The target is an SHSP domain-containing protein from Clostridium, or possibly one domain of it: MKENLLDLNKLNKNKNPIINIVDKDKFYDIYIFLQDLTKEEILIKYVNNFLVLNLSLKSKENLLYKFKRIFYLKNVDIDRVQNSVHANLVYIKIPKGS

The starting binder is an antibody Fv: VH: EVQLVQSGAEVKKPGSSVKVSCKASGGFSSPPIISWVRQAPGQGLEWMGGILVSIGRINYAQKFQGRVTITADESTSTAYMELSSLRSEDTAVYYCARADLDPDDGTASWGQGTLVTVSS VL: NFMLTQPHSVSESPGKTVTISCTRSSGSIGSGYIYWYQQRPGSAPTTVIYRNDKRPSGVPDRFSGSIDSSSNSASLTISGLKTEDEADYYCQSADFSRILWVFGGGTKLTVL

Computed backbone of the complex, before any changes:
Amino acid sequence: MKENLLDLNKLNKNKNPIINIVDKDKFYDIYIFLQDLTKEEILIKYVNNFLVLNLSLKSKENLLYKFKRIFYLKNVDIDRVQNSVHANLVYIKIPKGS
Amino acid sequence: EVQLVQSGAEVKKPGSSVKVSCKASGGFSSPPIISWVRQAPGQGLEWMGGILVSIGRINYAQKFQGRVTITADESTSTAYMELSSLRSEDTAVYYCARADLDPDDGTASWGQGTLVTVSS
Amino acid sequence: NFMLTQPHSVSESPGKTVTISCTRSSGSIGSGYIYWYQQRPGSAPTTVIYRNDKRPSGVPDRFSGSIDSSSNSASLTISGLKTEDEADYYCQSADFSRILWVFGGGTKLTVL
């Protein structure tokens, strides 16, 4: 629980995405609950065992929200990352290297 | 390919509780939702609640809130549903069902059903 | 907080095509994945359509599913009807983010 959202309006916690990561044998699962925000862009980089997640999200009022999360994840096969989006849930499947 | 195997039929007295198990052969693949659905004789399917097993998120249908408890044990690949304060109208077949959001394979599957009879 | 409405029954002759509707009362039909289940008397349901329009392995391609945003509904279409298709059919909406499933009331299909 050391990830921080860099949003000056922290009193509006219900607007912040909720991110869960699960470490499994063959892959990592990432669940992003967007709440009242709409996905604009998701960028994923993998550098020196750090997964860098950059989210660009938009409110109903067209305000842009950006936040960055960094996870220490070993053995990521970044080229095989997949995702699916349904309403306000984003699922990212991150295979581990063989 | 995932099979859901449920515990056997039960006969219960009013006021008691029942706990039905649902074992997933081949384990819980990510990201599974295991739902519990019941069907009274001659009636349609009624959702009771579900669990997103990998992160432990649970939601219950309002009708059953306070009487139903859903859990999962990942080490045994088994989900459970416990319904308390049983009454005769709880007589039904109880199903577990699985659906997930896996980009590669998202097929839904059903357990065989567990008949719970509530009689005095 | 929404309902899925299906016709109570439909019937059609062998070899013909039937469409079973599933209309959502409030909110968008696209807010959840739509599943279709077949249930024969005395048996557990089996999935004939998952995630709106996909068929599980072993389900004949004469079964198809679709979503229509303008009517806020989903449809199950069965072409080339066979007597073995006679069953109850349920639509269901799955919202993974809220962990919420909603079932339609079911449709009895008779093949005459």

The site lies mostly on strands, where the target offers Tyr31, Phe33, His86, Leu89 and Tyr91 for packing, along with the charged Lys24, Asp29 and Lys93. Loops add Gln35, Asp36, Lys60 and Asn88. Binder residues are marked VH or VL and numbered sequentially along each chain; unmarked residues are the target's. All structures and outcomes here are computed predictions, untested by experiment.

What does VH A99H+D104P do? In CDR-H3, VH Ala99 has no stable contact, while VH Asp104 hydrogen-bonds to Gln82. Predicted affinity increases, and this mutant becomes the running best. Neither new residue holds onto the target, but VL Arg51 gains a hydrogen bond to the Val85 backbone. The benefit may be indirect, through loop shape, and cannot be assigned to either substitution.

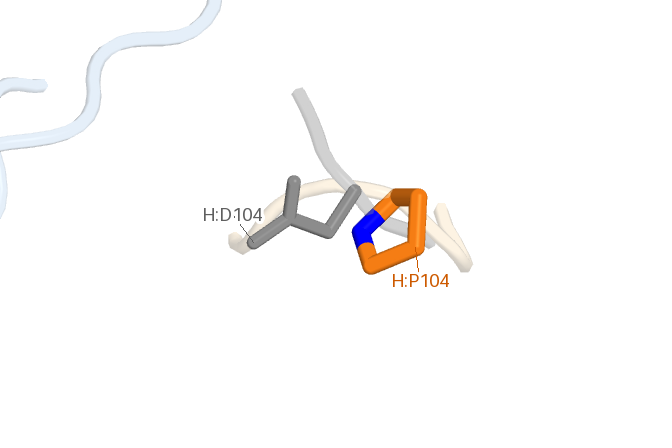
VH D104P, old side chain gray and new orange, with no target residue (blue in other close-ups) near enough to draw. In every panel, a dashed line is a polar contact in that particular model; only those that persist from model to model count as bonds in the text.

How does VH I55W fare in CDR-H2, where isoleucine rests against Asn20, Tyr31 and Phe33? Computed binding goes down. Tryptophan loses Phe33 and, despite new contacts elsewhere, VH Pro31 leaves Tyr31. The bulky ring probably shifts the fit.

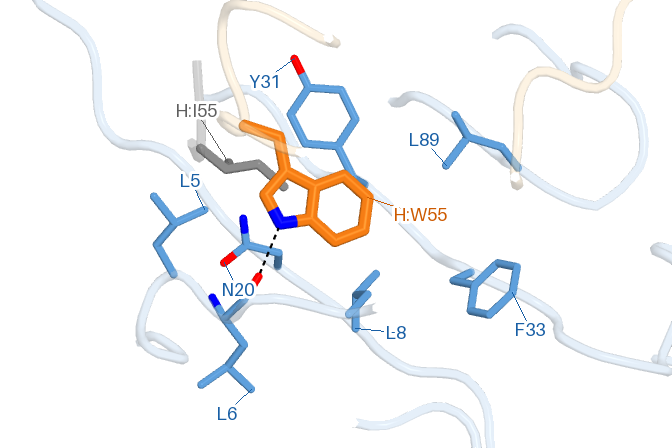
VH I55W with target residues including Asn20, Tyr31 and Phe33.

What about VL S31G+F96Y? VL Ser31 grazes Ala87 and Asn88, and VL Phe96 lies against His86 and Leu89. The mutant scores about level with the running best and is set aside. Tyrosine keeps both packing partners and glycine still brushes Ala87, so little seems to change.

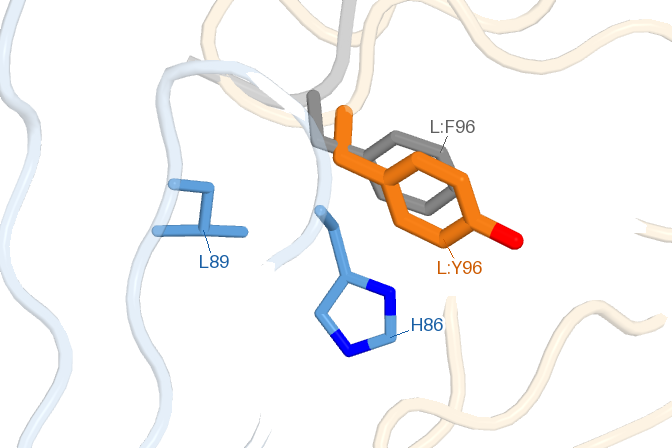
VL F96Y beside target His86 and Leu89.

How does VH I55F compare with the isoleucine touching Asn20, Tyr31 and Phe33? It is predicted to weaken binding. Phenylalanine meets the same residues, so the contacts do not explain the drop, though a branched aliphatic shape may fit better than a ring.

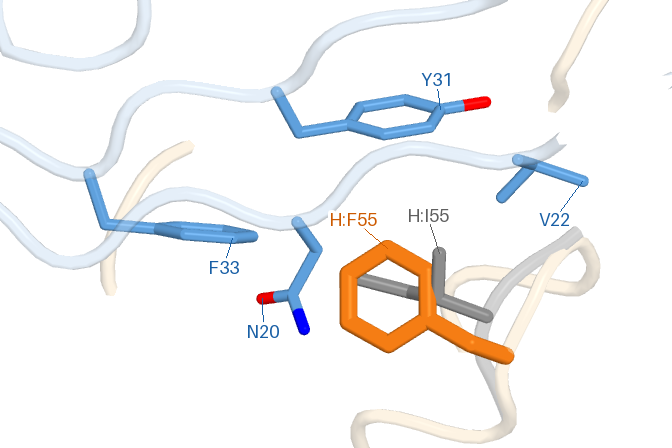
VH I55F among target Asn20, Val22, Tyr31 and Phe33.

What happens when VL R98Q replaces the CDR-L3 arginine that forms a salt bridge with Asp36? Predicted affinity holds about steady, and arginine stays. Glutamine makes no lasting contact, while VH Pro103 picks up Gln82 and Asn83. Either the bridge is worth little or the new packing offsets its loss.

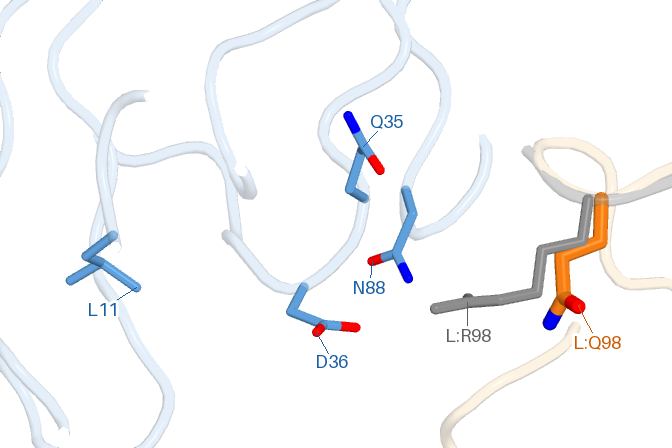
VL R98Q with target Leu11, Gln35, Asp36 and Asn88.

Where does VL Y33L land? This CDR-L1 tyrosine touches His86 and hydrogen-bonds to the Val85 backbone. The mutant scores above the running best and replaces it. Leucine keeps His86 without the hydrogen bond, suggesting that compact hydrophobic packing matters more here than the hydroxyl.

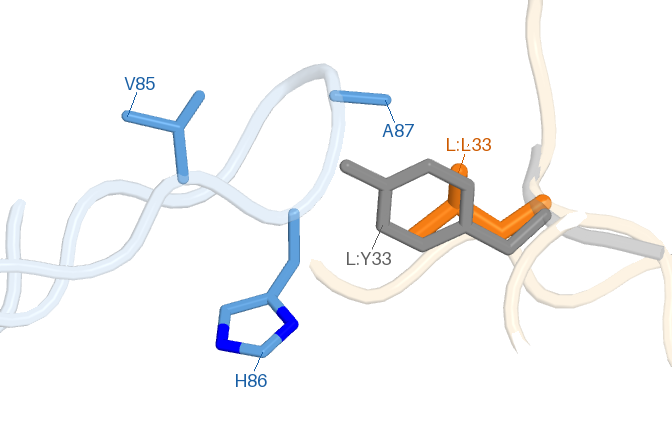
VL Y33L next to target Val85, His86 and Ala87.

What comes of VH I55Q + VL S97H? VH Ile55 contacts Asn20, Tyr31 and Phe33. VL Ser97, in CDR-L3, hydrogen-bonds to the Gln35 backbone and sits against Asn88, with a backbone hydrogen bond there too. Computed binding goes down sharply. No reliable bound arrangement emerges, so there are no new contacts to interpret, and neither substitution can be singled out.

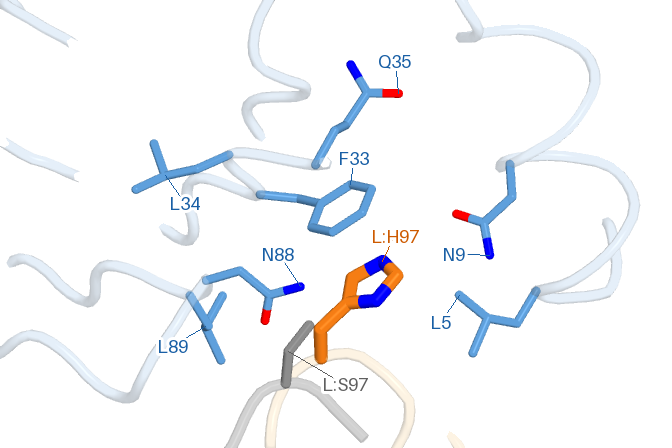
VL S97H with target residues including Phe33, Gln35 and Asn88.

How does VH S29F play out in CDR-H1, where serine just brushes Phe27? Predicted affinity is essentially unchanged, and the substitution is not kept. Phenylalanine finds no stable partner, probably because it sits at the interface's fringe.

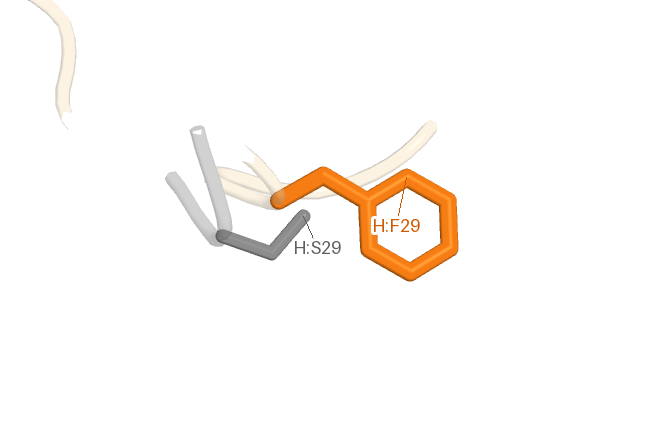
VH S29F, with no target residue close enough to show.

And VH S29I+L101S? VH Ser29 skims Phe27, while VH Leu101 in CDR-H3 nestles among Tyr31, His86, Leu89 and Tyr91 and makes a backbone hydrogen bond to Ser84. This mutant scores far below the running best. Isoleucine makes no steady contact, serine only grazes His86, and VH Asp102 loses its salt bridge to Lys93. Losing leucine's hydrophobic bulk is the likelier cause, though it is not tested alone.

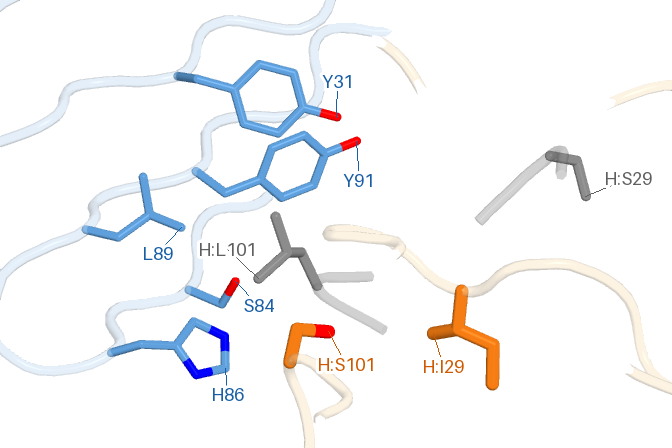
VH S29I+L101S with target Tyr31, Ser84, His86, Leu89 and Tyr91.

What if VL S97T adds a methyl group to the serine bonded to Gln35 and Asn88? Predicted affinity decreases. Threonine touches Phe33 and hydrogen-bonds to the Asn88 backbone, but the Gln35 bond is gone. Branching may turn the hydroxyl away from that partner.

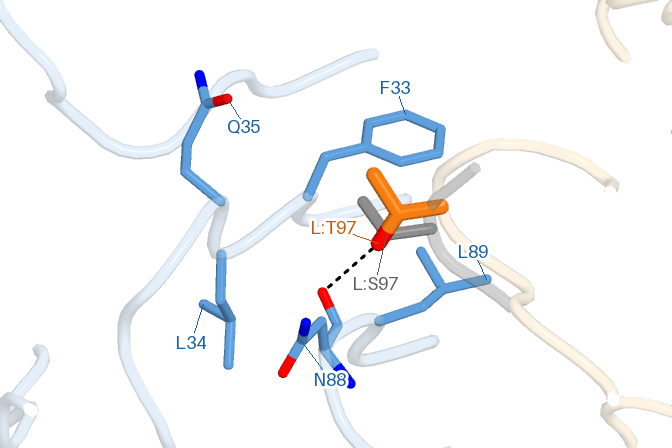
VL S97T near target Phe33, Gln35 and Asn88.

How does VH S54E+L101Y do? VH Ser54 in CDR-H2 hydrogen-bonds to Tyr31, and VH Leu101 contacts Tyr31, Ser84, His86, Leu89 and Tyr91. The pair is predicted to weaken binding. Glutamate keeps the Tyr31 bond and pairs with Lys24, but approaches the similarly charged Asp29. Tyrosine bonds to the His86 and Leu89 backbones, while VL Phe96 loses both residues. Repulsion, crowding or both could outweigh the new bonds.

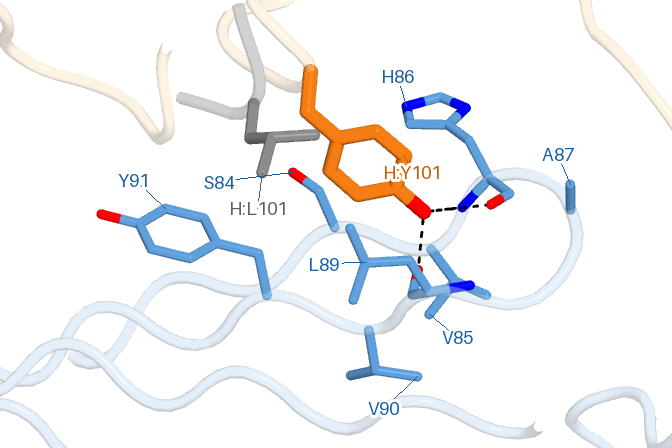
VH L101Y with target residues including Ser84, His86, Leu89 and Tyr91.

What does VL S97W make of serine's place against Gln35 and Asn88? Computed binding goes down. Tryptophan reaches Ile18 and Phe33 instead, and this packing apparently fails to repay the lost hydrogen bonds.

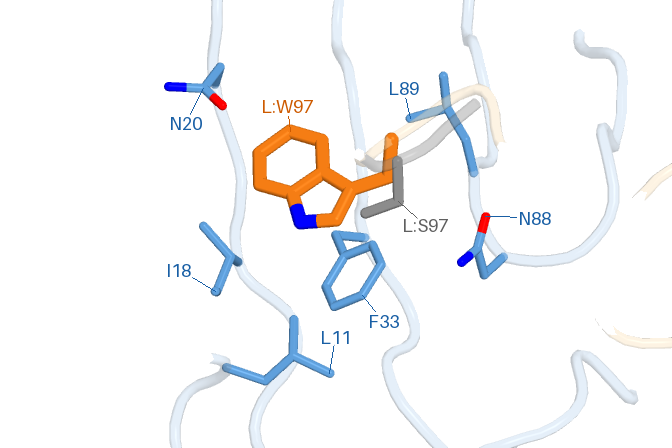
VL S97W near target Ile18, Phe33 and Asn88, with the old binder overlaid on the new pose.

What follows from VH P103K, at a CDR-H3 proline lying against Gln82, Asn83, Ser84 and Tyr91? Computed binding goes up, giving a new running best. Lysine only skims His86, while neighbouring VH Asp102 now rests on Tyr91. Lysine's own contacts do not explain the gain; removing proline's constraint may let the loop settle better.

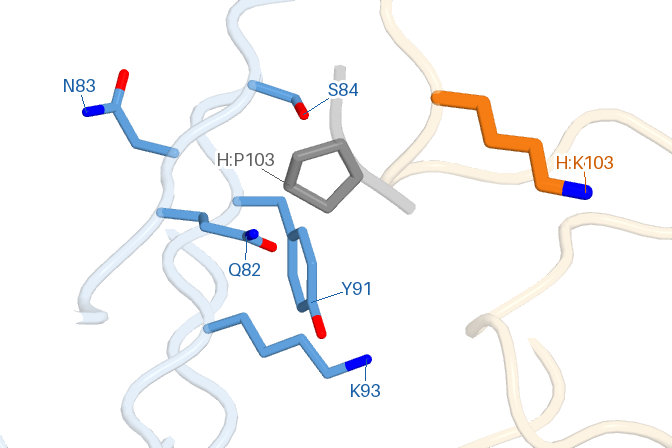
VH P103K with target Gln82, Asn83, Ser84, Tyr91 and Lys93.

How about VH S54R + VL S31W? VH Ser54 hydrogen-bonds to Tyr31, and VL Ser31 now has no stable contact. The pair is predicted to strengthen binding, and both are carried forward. Arginine lies along Val22, Tyr31 and the similarly charged Lys24, and forms a salt bridge with Asp29. Tryptophan reaches Lys60. Either could help by widening the interface, although VL Ser97 loses a hydrogen bond to the Asn88 backbone.

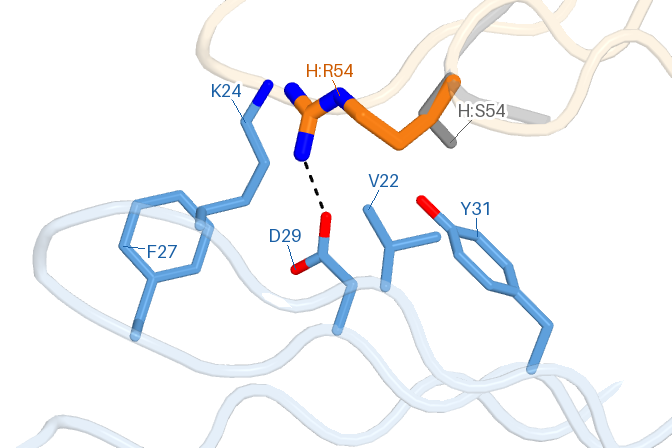
VH S54R among target Val22, Lys24, Phe27, Asp29 and Tyr31.

What happens with VH R54S + VL F96Y? The arginine contacts Val22, Lys24, Asp29 and Tyr31, and the phenylalanine His86 and Leu89. Computed binding hardly moves, so the running best stands. Serine regains its Tyr31 hydrogen bond, and tyrosine packs as phenylalanine does. Arginine therefore looks dispensable, hinting that VL Trp31 matters more in the previous pair, though no mutant isolates it.

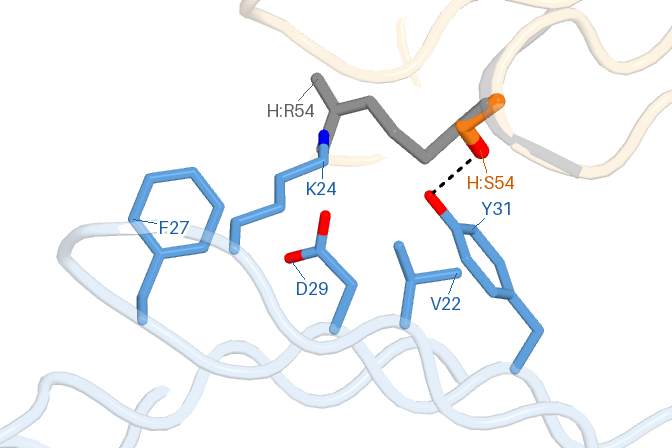
VH R54S with target Val22, Lys24, Phe27, Asp29 and Tyr31.

How does VL S97H fare alone, replacing the serine bonded to Gln35 and Asn88? Predicted affinity decreases steeply. Histidine touches Phe33, Gln35 and Asn88 without hydrogen-bonding to them. VL Asp95 also loses Asn88, VL Arg98 loses Gln35, and VH Leu52 loses Phe33. The ring seems to disturb a close-fitting network, which could also account for its earlier result alongside VH I55Q.

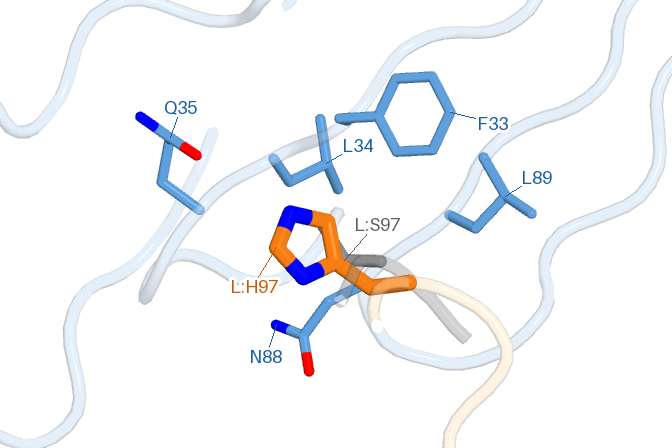
VL S97H beside target Phe33, Gln35 and Asn88.

What does VL L33R+S97T bring? VL Leu33 sits against His86 and Ala87, and VL Ser97 bonds to Gln35 and Asn88. The mutant scores far below the running best. Arginine retains only Ala87, and threonine again lacks the Gln35 hydrogen bond. Threonine alone costs less in an earlier design, so arginine probably adds to the damage by giving up His86.

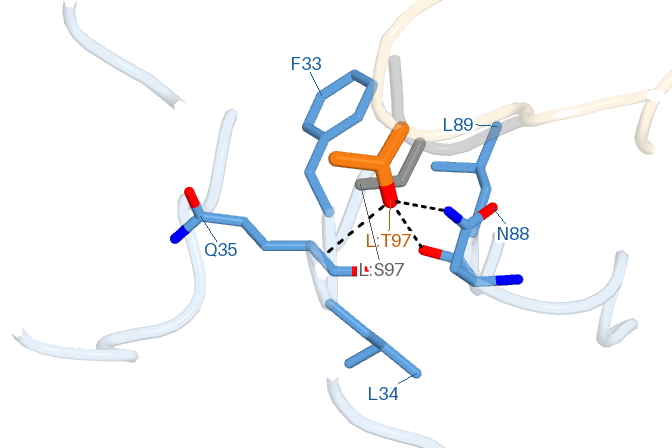
VL S97T near target Phe33, Gln35 and Asn88, with the old binder overlaid on the new pose.

Where does VH L101E + VL W31Q come out? VH Leu101 packs among Tyr31, His86, Leu89 and Tyr91, with backbone hydrogen bonds to Ser84 and His86, while VL Trp31 touches Lys60. The pair is predicted to weaken binding greatly. Glutamine still reaches Lys60, but glutamate keeps only its His86 packing. A charge in this largely hydrophobic patch is the likelier problem, though both substitutions may contribute.

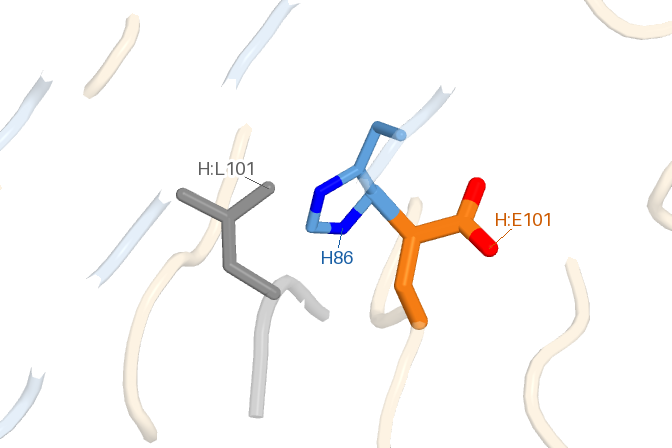
VH L101E beside target His86, with the old binder overlaid on the new pose.

The best design overall carries VH S54R+A99H+P103K+D104P and VL S31W+Y33L, and its predicted binding is far above that of the start, with a confidently modelled interface. Its sequence is: VH: EVQLVQSGAEVKKPGSSVKVSCKASGGFSSPPIISWVRQAPGQGLEWMGGILVRIGRINYAQKFQGRVTITADESTSTAYMELSSLRSEDTAVYYCARHDLDKPDGTASWGQGTLVTVSS VL: NFMLTQPHSVSESPGKTVTISCTRSSGSIGWGLIYWYQQRPGSAPTTVIYRNDKRPSGVPDRFSGSIDSSSNSASLTISGLKTEDEADYYCQSADFSRILWVFGGGTKLTVL

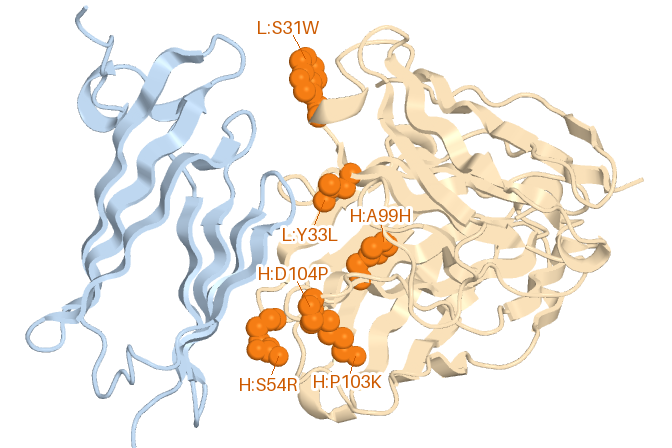
The whole final complex, target pale blue and binder pale orange, with side chains that differ from the start as orange spheres.

For this target, the predictions favor aliphatic side chains against the aromatic-rich strands: VH Leu101 among Tyr31, His86, Leu89 and Tyr91, VH Ile55 on Asn20, Tyr31 and Phe33, and VL Leu33 on His86 and Ala87. They also favor a small serine at VL 97, hydrogen-bonded to Gln35 and Asn88. In CDR-H3, lysine is preferred to proline at VH 103, and VH His99 and VH Pro104 are favored as a pair, perhaps for loop shape.

There appears to be more freedom at VL 96 (phenylalanine or tyrosine), VH 54 (serine or arginine) and VL 98 (arginine or glutamine), while tryptophan at VL 31 may help by reaching Lys60. The predictions argue against aromatic rings at VH 55 and larger residues at VL 97. On the evidence of paired substitutions only, they also discourage serine, glutamate or tyrosine at VH 101 and arginine at VL 33.